The target is a phosphoesterase from an Erysipelotrichia bacterium.

Target sequence: MVNYTKIVVMSDSHGYSGNVYFVMDKEKDAHYMFHLGDVCDWPDIFDDLVIIKGNNDYFDLPDKIVTEIAGLRFFLIHSHRQSGFNLKNRLVDLAKENDCDIVLYGHTHMYNDEFVDGIRLLNPGSLYYNRDRSDIGYMIIEIFDDKKYTVTRKFL

Starting nanobody, numbered sequentially along the chain: QVQLVESGGGSVQAGGSLRLSCAASGRTFYLNAVAWFRQAPGKERENVAVINTILGATYYAESVKGRFTISRDNAKNTVYLQMNSLKPEDTAVYYCAARRSSTYLSTDPDKYDYWGQGTQVTVSS

Computed backbone of the complex, before any changes:
Amino acid sequence: MVNYTKIVVMSDSHGYSGNVYFVMDKEKDAHYMFHLGDVCDWPDIFDDLVIIKGNNDYFDLPDKIVTEIAGLRFFLIHSHRQSGFNLKNRLVDLAKENDCDIVLYGHTHMYNDEFVDGIRLLNPGSLYYNRDRSDIGYMIIEIFDDKKYTVTRKFL
Amino acid sequence: QVQLVESGGGSVQAGGSLRLSCAASGRTFYLNAVAWFRQAPGKERENVAVINTILGATYYAESVKGRFTISRDNAKNTVYLQMNSLKPEDTAVYYCAARRSSTYLSTDPDKYDYWGQGTQVTVSS
Repeated sequence: MVNYTKIVVMSDSHGYSGNVYFVMDKEKDAHYMFHLGDVCDWPDIFDDLVIIKGNNDYFDLPDKIVTEIAGLRFFLIHSHRQSGFNLKNRLVDLAKENDCDIVLYGHTHMYNDEFVDGIRLLNPGSLYYNRDRSDIGYMIIEIFDDKKYTVTRKFL
Repeated sequence: QVQLVESGGGSVQAGGSLRLSCAASGRTFYLNAVAWFRQAPGKERENVAVINTILGATYYAESVKGRFTISRDNAKNTVYLQMNSLKPEDTAVYYCAARRSSTYLSTDPDKYDYWGQGTQVTVSS
């Protein structure tokens, strides 16, 4: 049997919850769905979505999550408290402190996929507005046997 | 297909202990929220405890806090409910239920997609 895990990652929808619902419906076969913060709506209106607290969220939400999925360790954070000129190094430090392979972060409204000091930093961009003016979008992570995985950017 | 099977129920005198098990089979790796519910005769099904391994969190109903402990053994794909200091009012059919992880620990039975058959717990005075 081939093992397969599908993760949907979205962020920074800023109250445009129709975009969140659209992604969740379109990708409803996913095993995990994460929103990396600034959902800016009542969190309990979303079923099967795990939401990280952003700087514009005022509900009781987790500030971070460390979890293992299909043999890969993920660090999930909005990153507003790490923002500034040293953001990426701070994220790498957090990943190393928590023995994580991958950081999923939001806040910047900028898609990112890069390796820094052996840690993969992934930002799905915004479901509301990207500062580079790219179309609004999200990210799919697909994990296969032997911890092989792909990262794909999707647009609305 | 996903199947949940409860075991460990039975009869015990007040003050005693029981450990319930909920064994999951099928593709269940993503069902990271597991709850125990119970239903006494003539009453509605009520939440007892919830565990969510993505959030790293647990919840207990006020009536069982300090007496019951929920835990999960991922290697065995089994969730446990350790029930200590049992009381006659704990008498009920106990059900385990599972769902995908969400932001909050849900105590609403309508939010759970998969259910076991139930196991009877009887506490005599």

All structures and binding outcomes here are computational predictions, and none was measured in an assay.

## Variant 1: F29W/I54Y

F29W/I54Y enlarged one binder residue in CDR1 and another in CDR2, and the calculation heavily disfavored the pair. F29 had rested against target T5, H31 and Y32, with a backbone hydrogen bond to the last, while I54 had packed against target Y32, V50 and T67. The variant could not be placed reliably on the target. One or both new rings may have been too bulky, but their effects could not be separated. The starting design remained the incumbent.

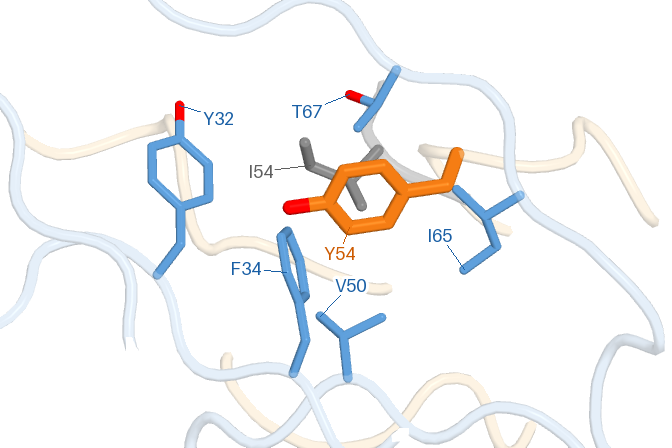
I54Y, with the old side chain in gray, the new one in orange and target Y32, F34, V50, I65 and T67 in blue. Each close-up shows one of several predicted models, with close polar atoms joined by dashes; the discussion ignores those that don't recur across predictions.

## Variant 2: R27V/R100S

With R27V/R100S, the modelled interaction became much weaker. Both arginines had hydrogen-bonded to the target backbone, R27 from CDR1 to Y4 and R100 from CDR3 to A30, and R100 had also leaned on target D48. No dependable binding pose emerged. Valine and serine lack arginine's reach and charge, which may explain the loss.

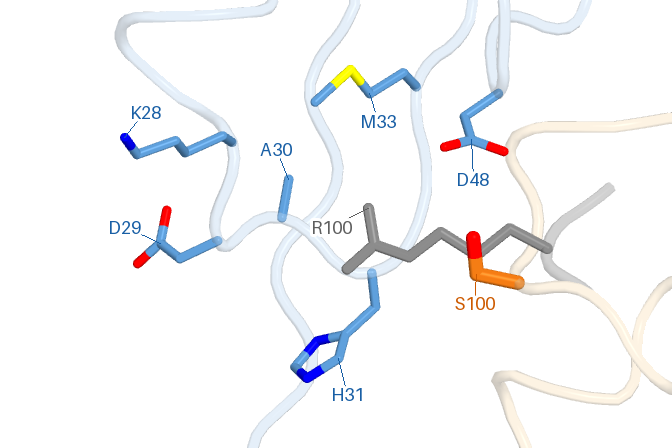
R100S overlaid on the incumbent's pose, near target K28, A30, H31 and D48.

## Variant 3: N32D

The single CDR1 substitution N32D was strongly disfavored by the calculation. Binder N32 had only grazed target Y32, yet the variant had no convincing pose. That faint contact hardly explained so large an effect. Aspartate keeps asparagine's shape, so its negative charge or the loss of the amide's hydrogen-bond donor was the likelier cause.

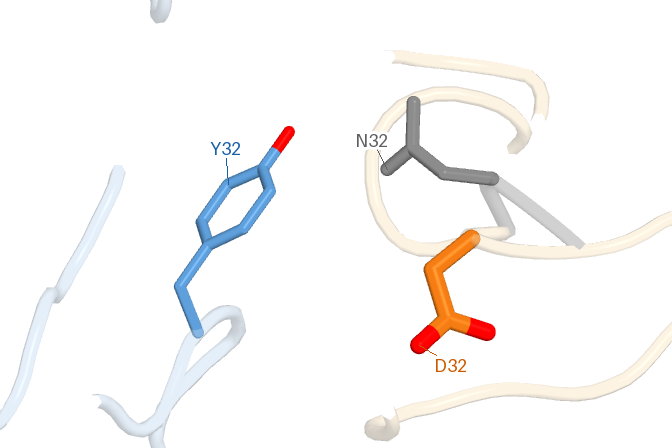
N32D superimposed on the incumbent's pose, beside target Y32.

## Variant 4: S101P

S101P put a proline into CDR3, and the modelled interaction got stronger. The serine had merely brushed target D48, L49 and V50, whereas the proline ring settled against target Y32. Binder N32 now packed against that tyrosine too. Binder R100 gained a hydrogen bond to the backbone of target K28 and contact with target H31, which binder Y30 stopped packing against.

Proline offers an aromatic ring a compact nonpolar surface and also restricts the loop's backbone, and either property could have helped. This variant became the incumbent.

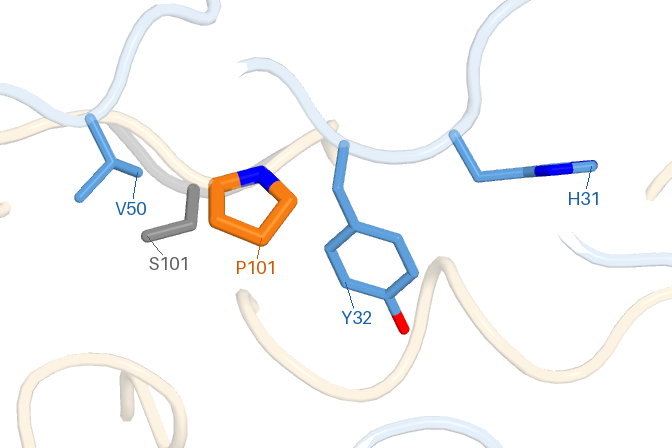
S101P with target H31, Y32 and V50.

## Variant 5: F29A/Y30G

Removing two CDR1 rings with F29A/Y30G was favored by the calculation. In the proline-bearing incumbent, neither aromatic residue had held a steady target contact. Afterward, A29 packed against target H31, the G30 backbone hydrogen-bonded to target Y32, and binder P101 added contact with target V50. The smaller residues plausibly let the loop's main chain approach more closely. Both were carried forward, with their individual contributions unknown.

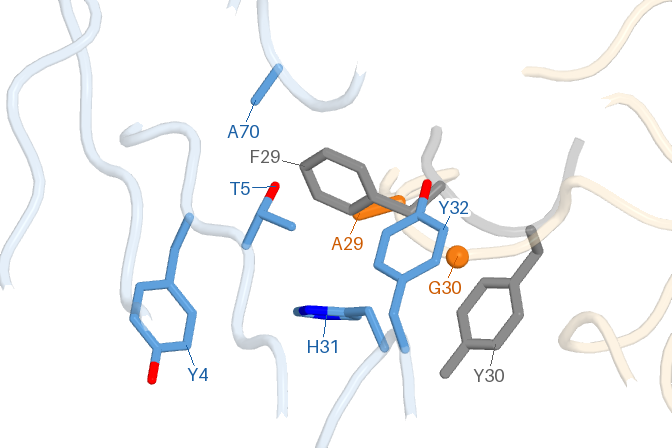
F29A/Y30G near target Y4, T5, H31 and Y32.

## Variant 6: G30H/R99Y

G30H/R99Y weakened the modelled interaction sharply. In the incumbent, G30 had made its backbone bond to target Y32, and R99 in CDR3 had formed salt bridges with target D47 and D48. The variant yielded no trustworthy pose. Tyrosine cannot supply a positive charge to those acids, a reasonable explanation, although the histidine may also have contributed.

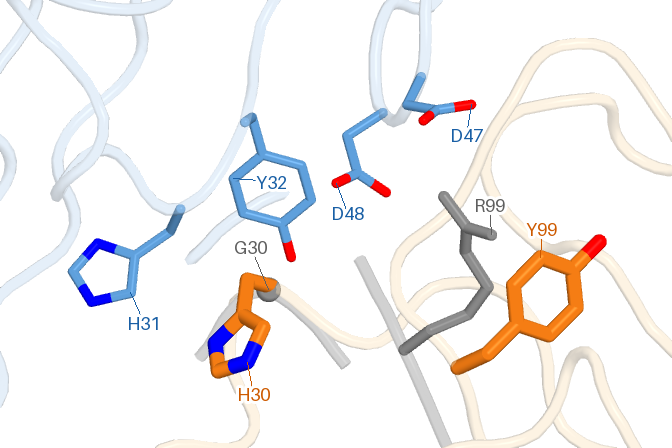
G30H/R99Y with target H31, Y32, D47 and D48.

## Variant 7: P101E

The calculation disfavored P101E by a wide margin. Proline had sat against target Y32 and V50, and with glutamate the binder found no reliable placement. The substitution probably hurt by trading a rigid, nonpolar contact for a flexible acid close to the target's own D48.

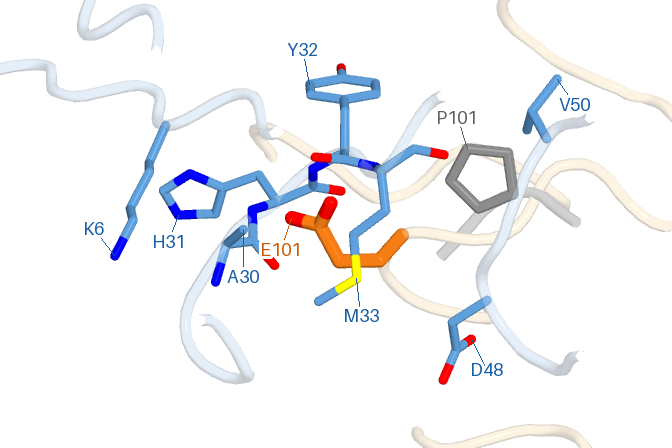
P101E laid over the incumbent's pose, among target H31, Y32, D48 and V50.

## Variant 8: S102L

S102L, one step further along CDR3, left the modelled interaction far weaker. Serine had lightly touched the target stretch from F46 to V50. Leucine gained packing against target D47, but binder T103 lost its backbone-to-backbone hydrogen bond with target L49. Contacts from binder P101 to target Y32 and from binder I54 to target F34 also disappeared. The larger side chain seemed to dislodge its neighbors, costing more than its new contact was worth.

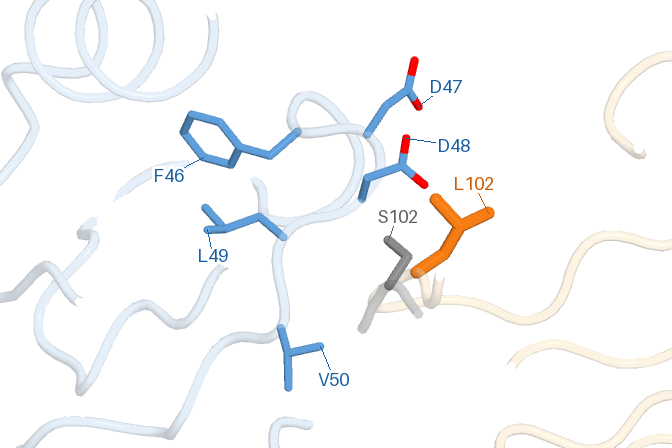
S102L beside the target stretch from F46 to V50.

## Variant 9: N32V/K111N

N32V/K111N was disfavored relative to the incumbent. Binder N32 had both packed against and hydrogen-bonded to target Y32, and valine kept only the packing. In CDR3, K111 had formed a salt bridge with target D47, while asparagine made no lasting contact. Each substitution removed a polar interaction, so either could have accounted for the decline.

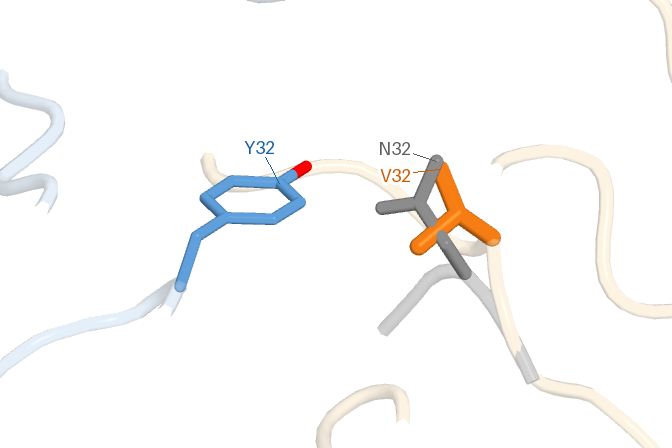
N32V next to target Y32.

## Variant 10: G30F/P101Y

When G30F/P101Y introduced two aromatic rings, the modelled interaction weakened greatly. Both original residues had engaged target Y32, G30 through its backbone and P101 through packing that also took in target V50. No credible pose remained. Crowding around the target tyrosine was a possible cause, though it could not be pinned on either ring.

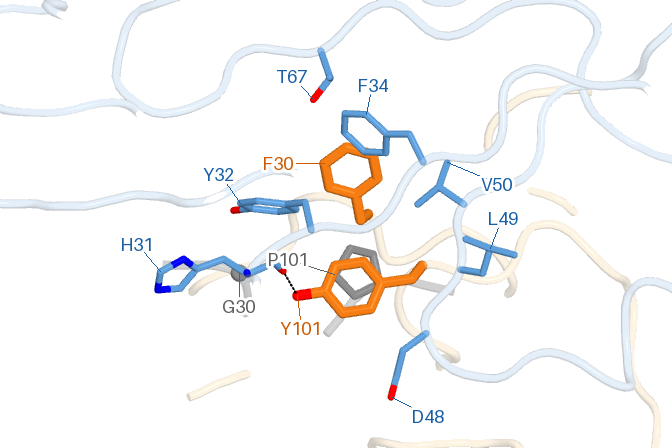
G30F/P101Y among target H31, Y32, F34 and V50.

## Variant 11: N32D/R100G

N32D/R100G was heavily disfavored. Binder D32 held neither of asparagine's contacts with target Y32. R100 had hydrogen-bonded to the backbones of target K28 and A30, packed against H31 and D48, and formed a salt bridge with D48, whereas glycine scarcely reached that acid.

Binder R99 also lost its bridge to target D47, I54 left target F34 and I69, and binder D113 came close to the like-charged target D48. New packing between binder T103 and target P62 did not compensate. Making the binder more negative probably suited this acidic surface poorly, consistent with the earlier result for N32D alone.

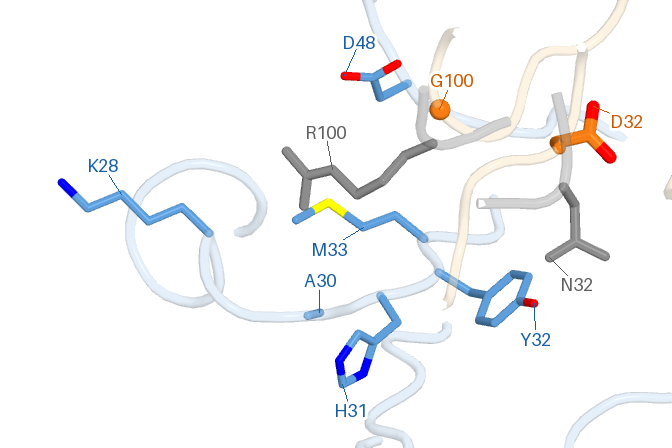
N32D/R100G with target K28, A30, H31, Y32 and D48.

## Variant 12: P101Y/K111V

A much weaker modelled interaction followed P101Y/K111V. The pair removed the proline that had rested on target Y32 and V50 and the lysine that had paired with target D47. With the resulting pose uncertain, either a poorly fitting tyrosine or the missing positive charge could have been responsible.

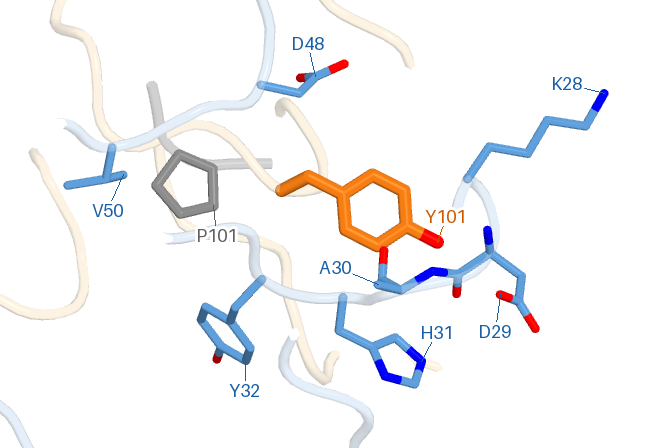
P101Y overlaid on the incumbent's pose, near target H31, Y32, D48 and V50.

## Variant 13: L55N

In CDR2, L55N made the modelled interaction weaker. Leucine had only skimmed target V50, P62 and I65, and asparagine made no consistent contact. Its binder neighbor I54 lost packing against target V50 and I69, although binder Y104 gained a hydrogen bond to the backbone of target D60. Leucine may have helped seat I54 on this hydrophobic patch, a job less suited to a polar amide.

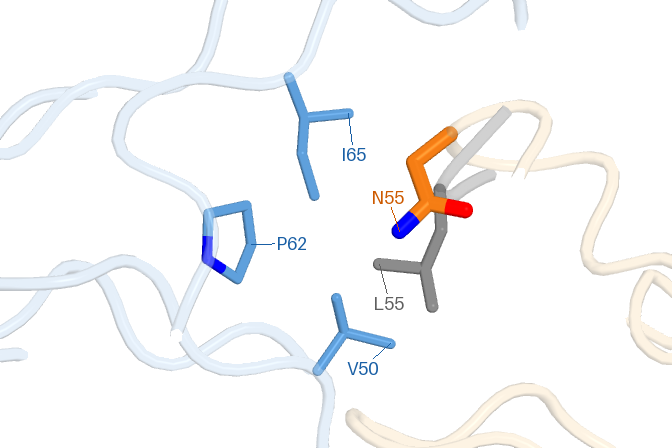
L55N with target V50, P62 and I65.

## Variant 14: N32I/S102Y

The calculation strongly disfavored N32I/S102Y. Isoleucine lost both the hydrogen bond and the packing with target Y32. Tyrosine at binder position 102, despite its size, made only glancing contact with target D47 through V50, much as serine had. Binder I54, R100 and P101 lost packing against target I69, H31 and V50, respectively, suggesting that the pair disturbed the fit across several loops.

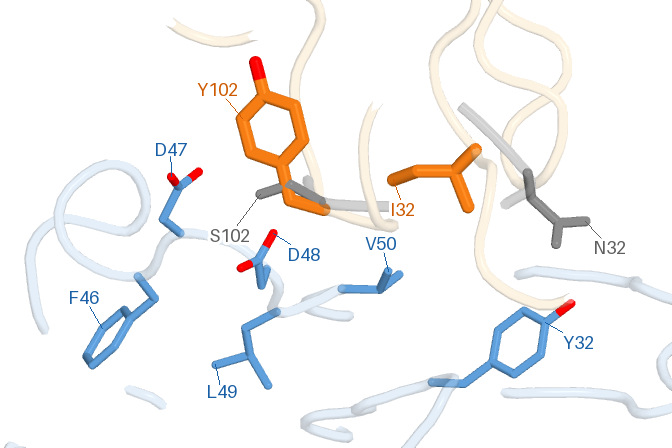
N32I/S102Y with target Y32 and F46 through V50.

## Variant 15: R99Y/S102V

With R99Y/S102V, the modelled interaction got far weaker. The arginine that had bridged target D47 and D48 was gone, and a branched side chain replaced the serine lying alongside target F46 through V50. No well-defined pose was found. Lost charge pairing and added bulk were both plausible causes.

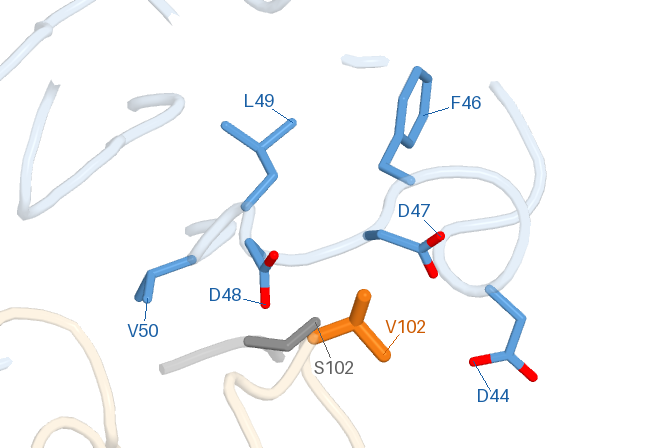
S102V near target D44 and F46 through V50.

## Variant 16: G30K

G30K left the modelled interaction essentially unchanged. In place of glycine's backbone bond to target Y32, lysine hydrogen-bonded to target T5 and the backbone of Y4, and packed against T5, H31 and Y32. Meanwhile, binder A29 lost its packing against target H31, P101 lost target V50, and binder D113 approached target D48, another acid. Gains and losses apparently cancelled. Position 30 could therefore accommodate a long side chain, but the incumbent kept its glycine.

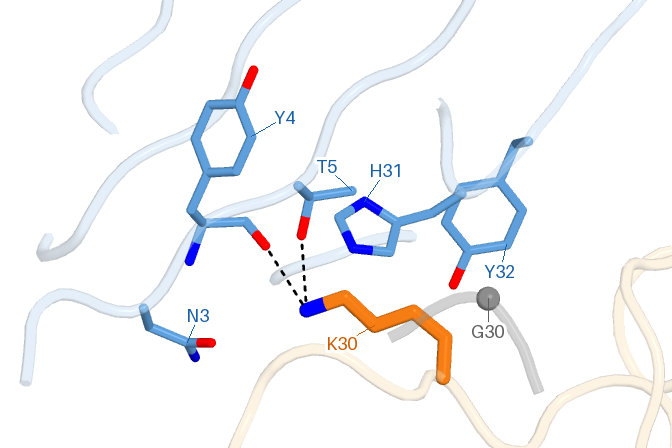
G30K with target Y4, T5, H31 and Y32.

## Variant 17: S102A/S106K

The calculation favored the CDR3 pair S102A/S106K. Alanine, like serine, touched the target only lightly, at D48, L49 and V50. Binder position 106 went from no steady contact to salt bridges with target D44 and D47. Binder Y104 gained a hydrogen bond to the backbone of target D60, while R99 gave up its bridge to target D47 and I54 its packing against target V50.

The new charge pairing offered a plausible explanation, but neither substitution was tested alone. Both entered the incumbent.

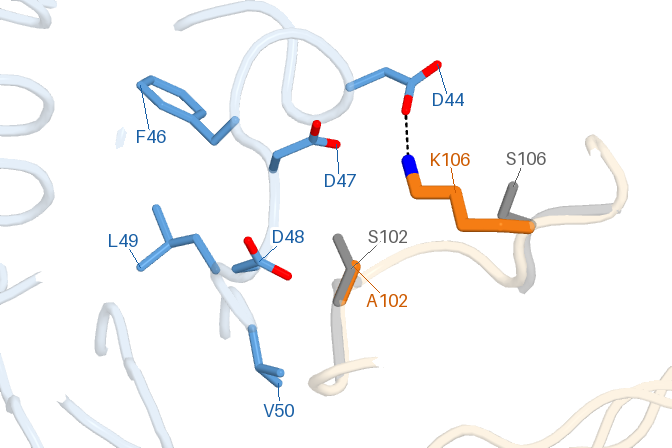
S102A/S106K with target D44, D47, D48, L49 and V50.

## The resulting design

The best design was variant 17, carrying F29A/Y30G/S101P/S102A/S106K. Its modelled interaction was far stronger than the starting nanobody's, and its interface was predicted with confidence.

Final sequence: QVQLVESGGGSVQAGGSLRLSCAASGRTAGLNAVAWFRQAPGKERENVAVINTILGATYYAESVKGRFTISRDNAKNTVYLQMNSLKPEDTAVYYCAARRPATYLKTDPDKYDYWGQGTQVTVSS

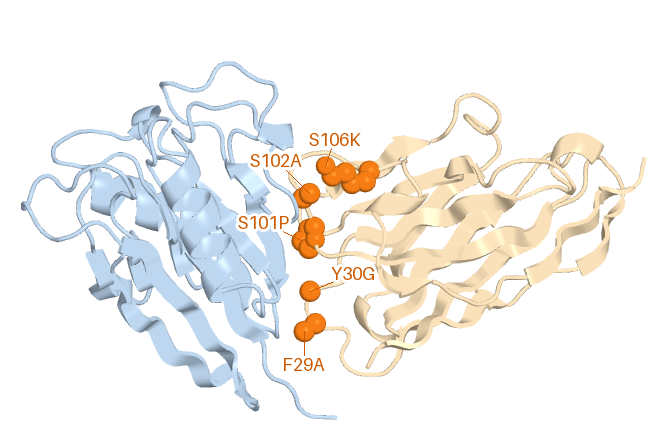
The final complex, with the target in pale blue, the binder in pale orange and side chains that differ from the start as orange spheres.

## What this target wants from a binder

Around target H31 and Y32, the predictions favored compact binder residues: A29 and P101 for packing, G30 for a backbone hydrogen bond, and a neutral amide at N32 for both packing and hydrogen bonding. Lysine was also tolerated at position 30. In CDR2, they favored aliphatic side chains, with I54 covering target Y32, F34, I65, T67 and I69, and L55 resting on target I65.

Facing target D44, D47 and D48, the predictions favored positive charge, supplied by binder R99, R100, K106 and K111, with R100 also bonding to the target backbone. A small residue at binder position 102 appeared to let T103 keep its hydrogen bonds to the backbone of target L49 and I51. Next to it, the aromatic Y104 lay against target P43 and D44.

The clearest things to avoid, each disfavored on its own, were an acid at binder position 32 or 101, leucine at 102 and asparagine at 55. Evidence from paired substitutions was less direct, but the predictions also went against removing CDR3's positive charges, putting hydrophobic residues at 32, placing valine or tyrosine at 102, and introducing larger aromatic side chains at 29, 30, 54 or 101.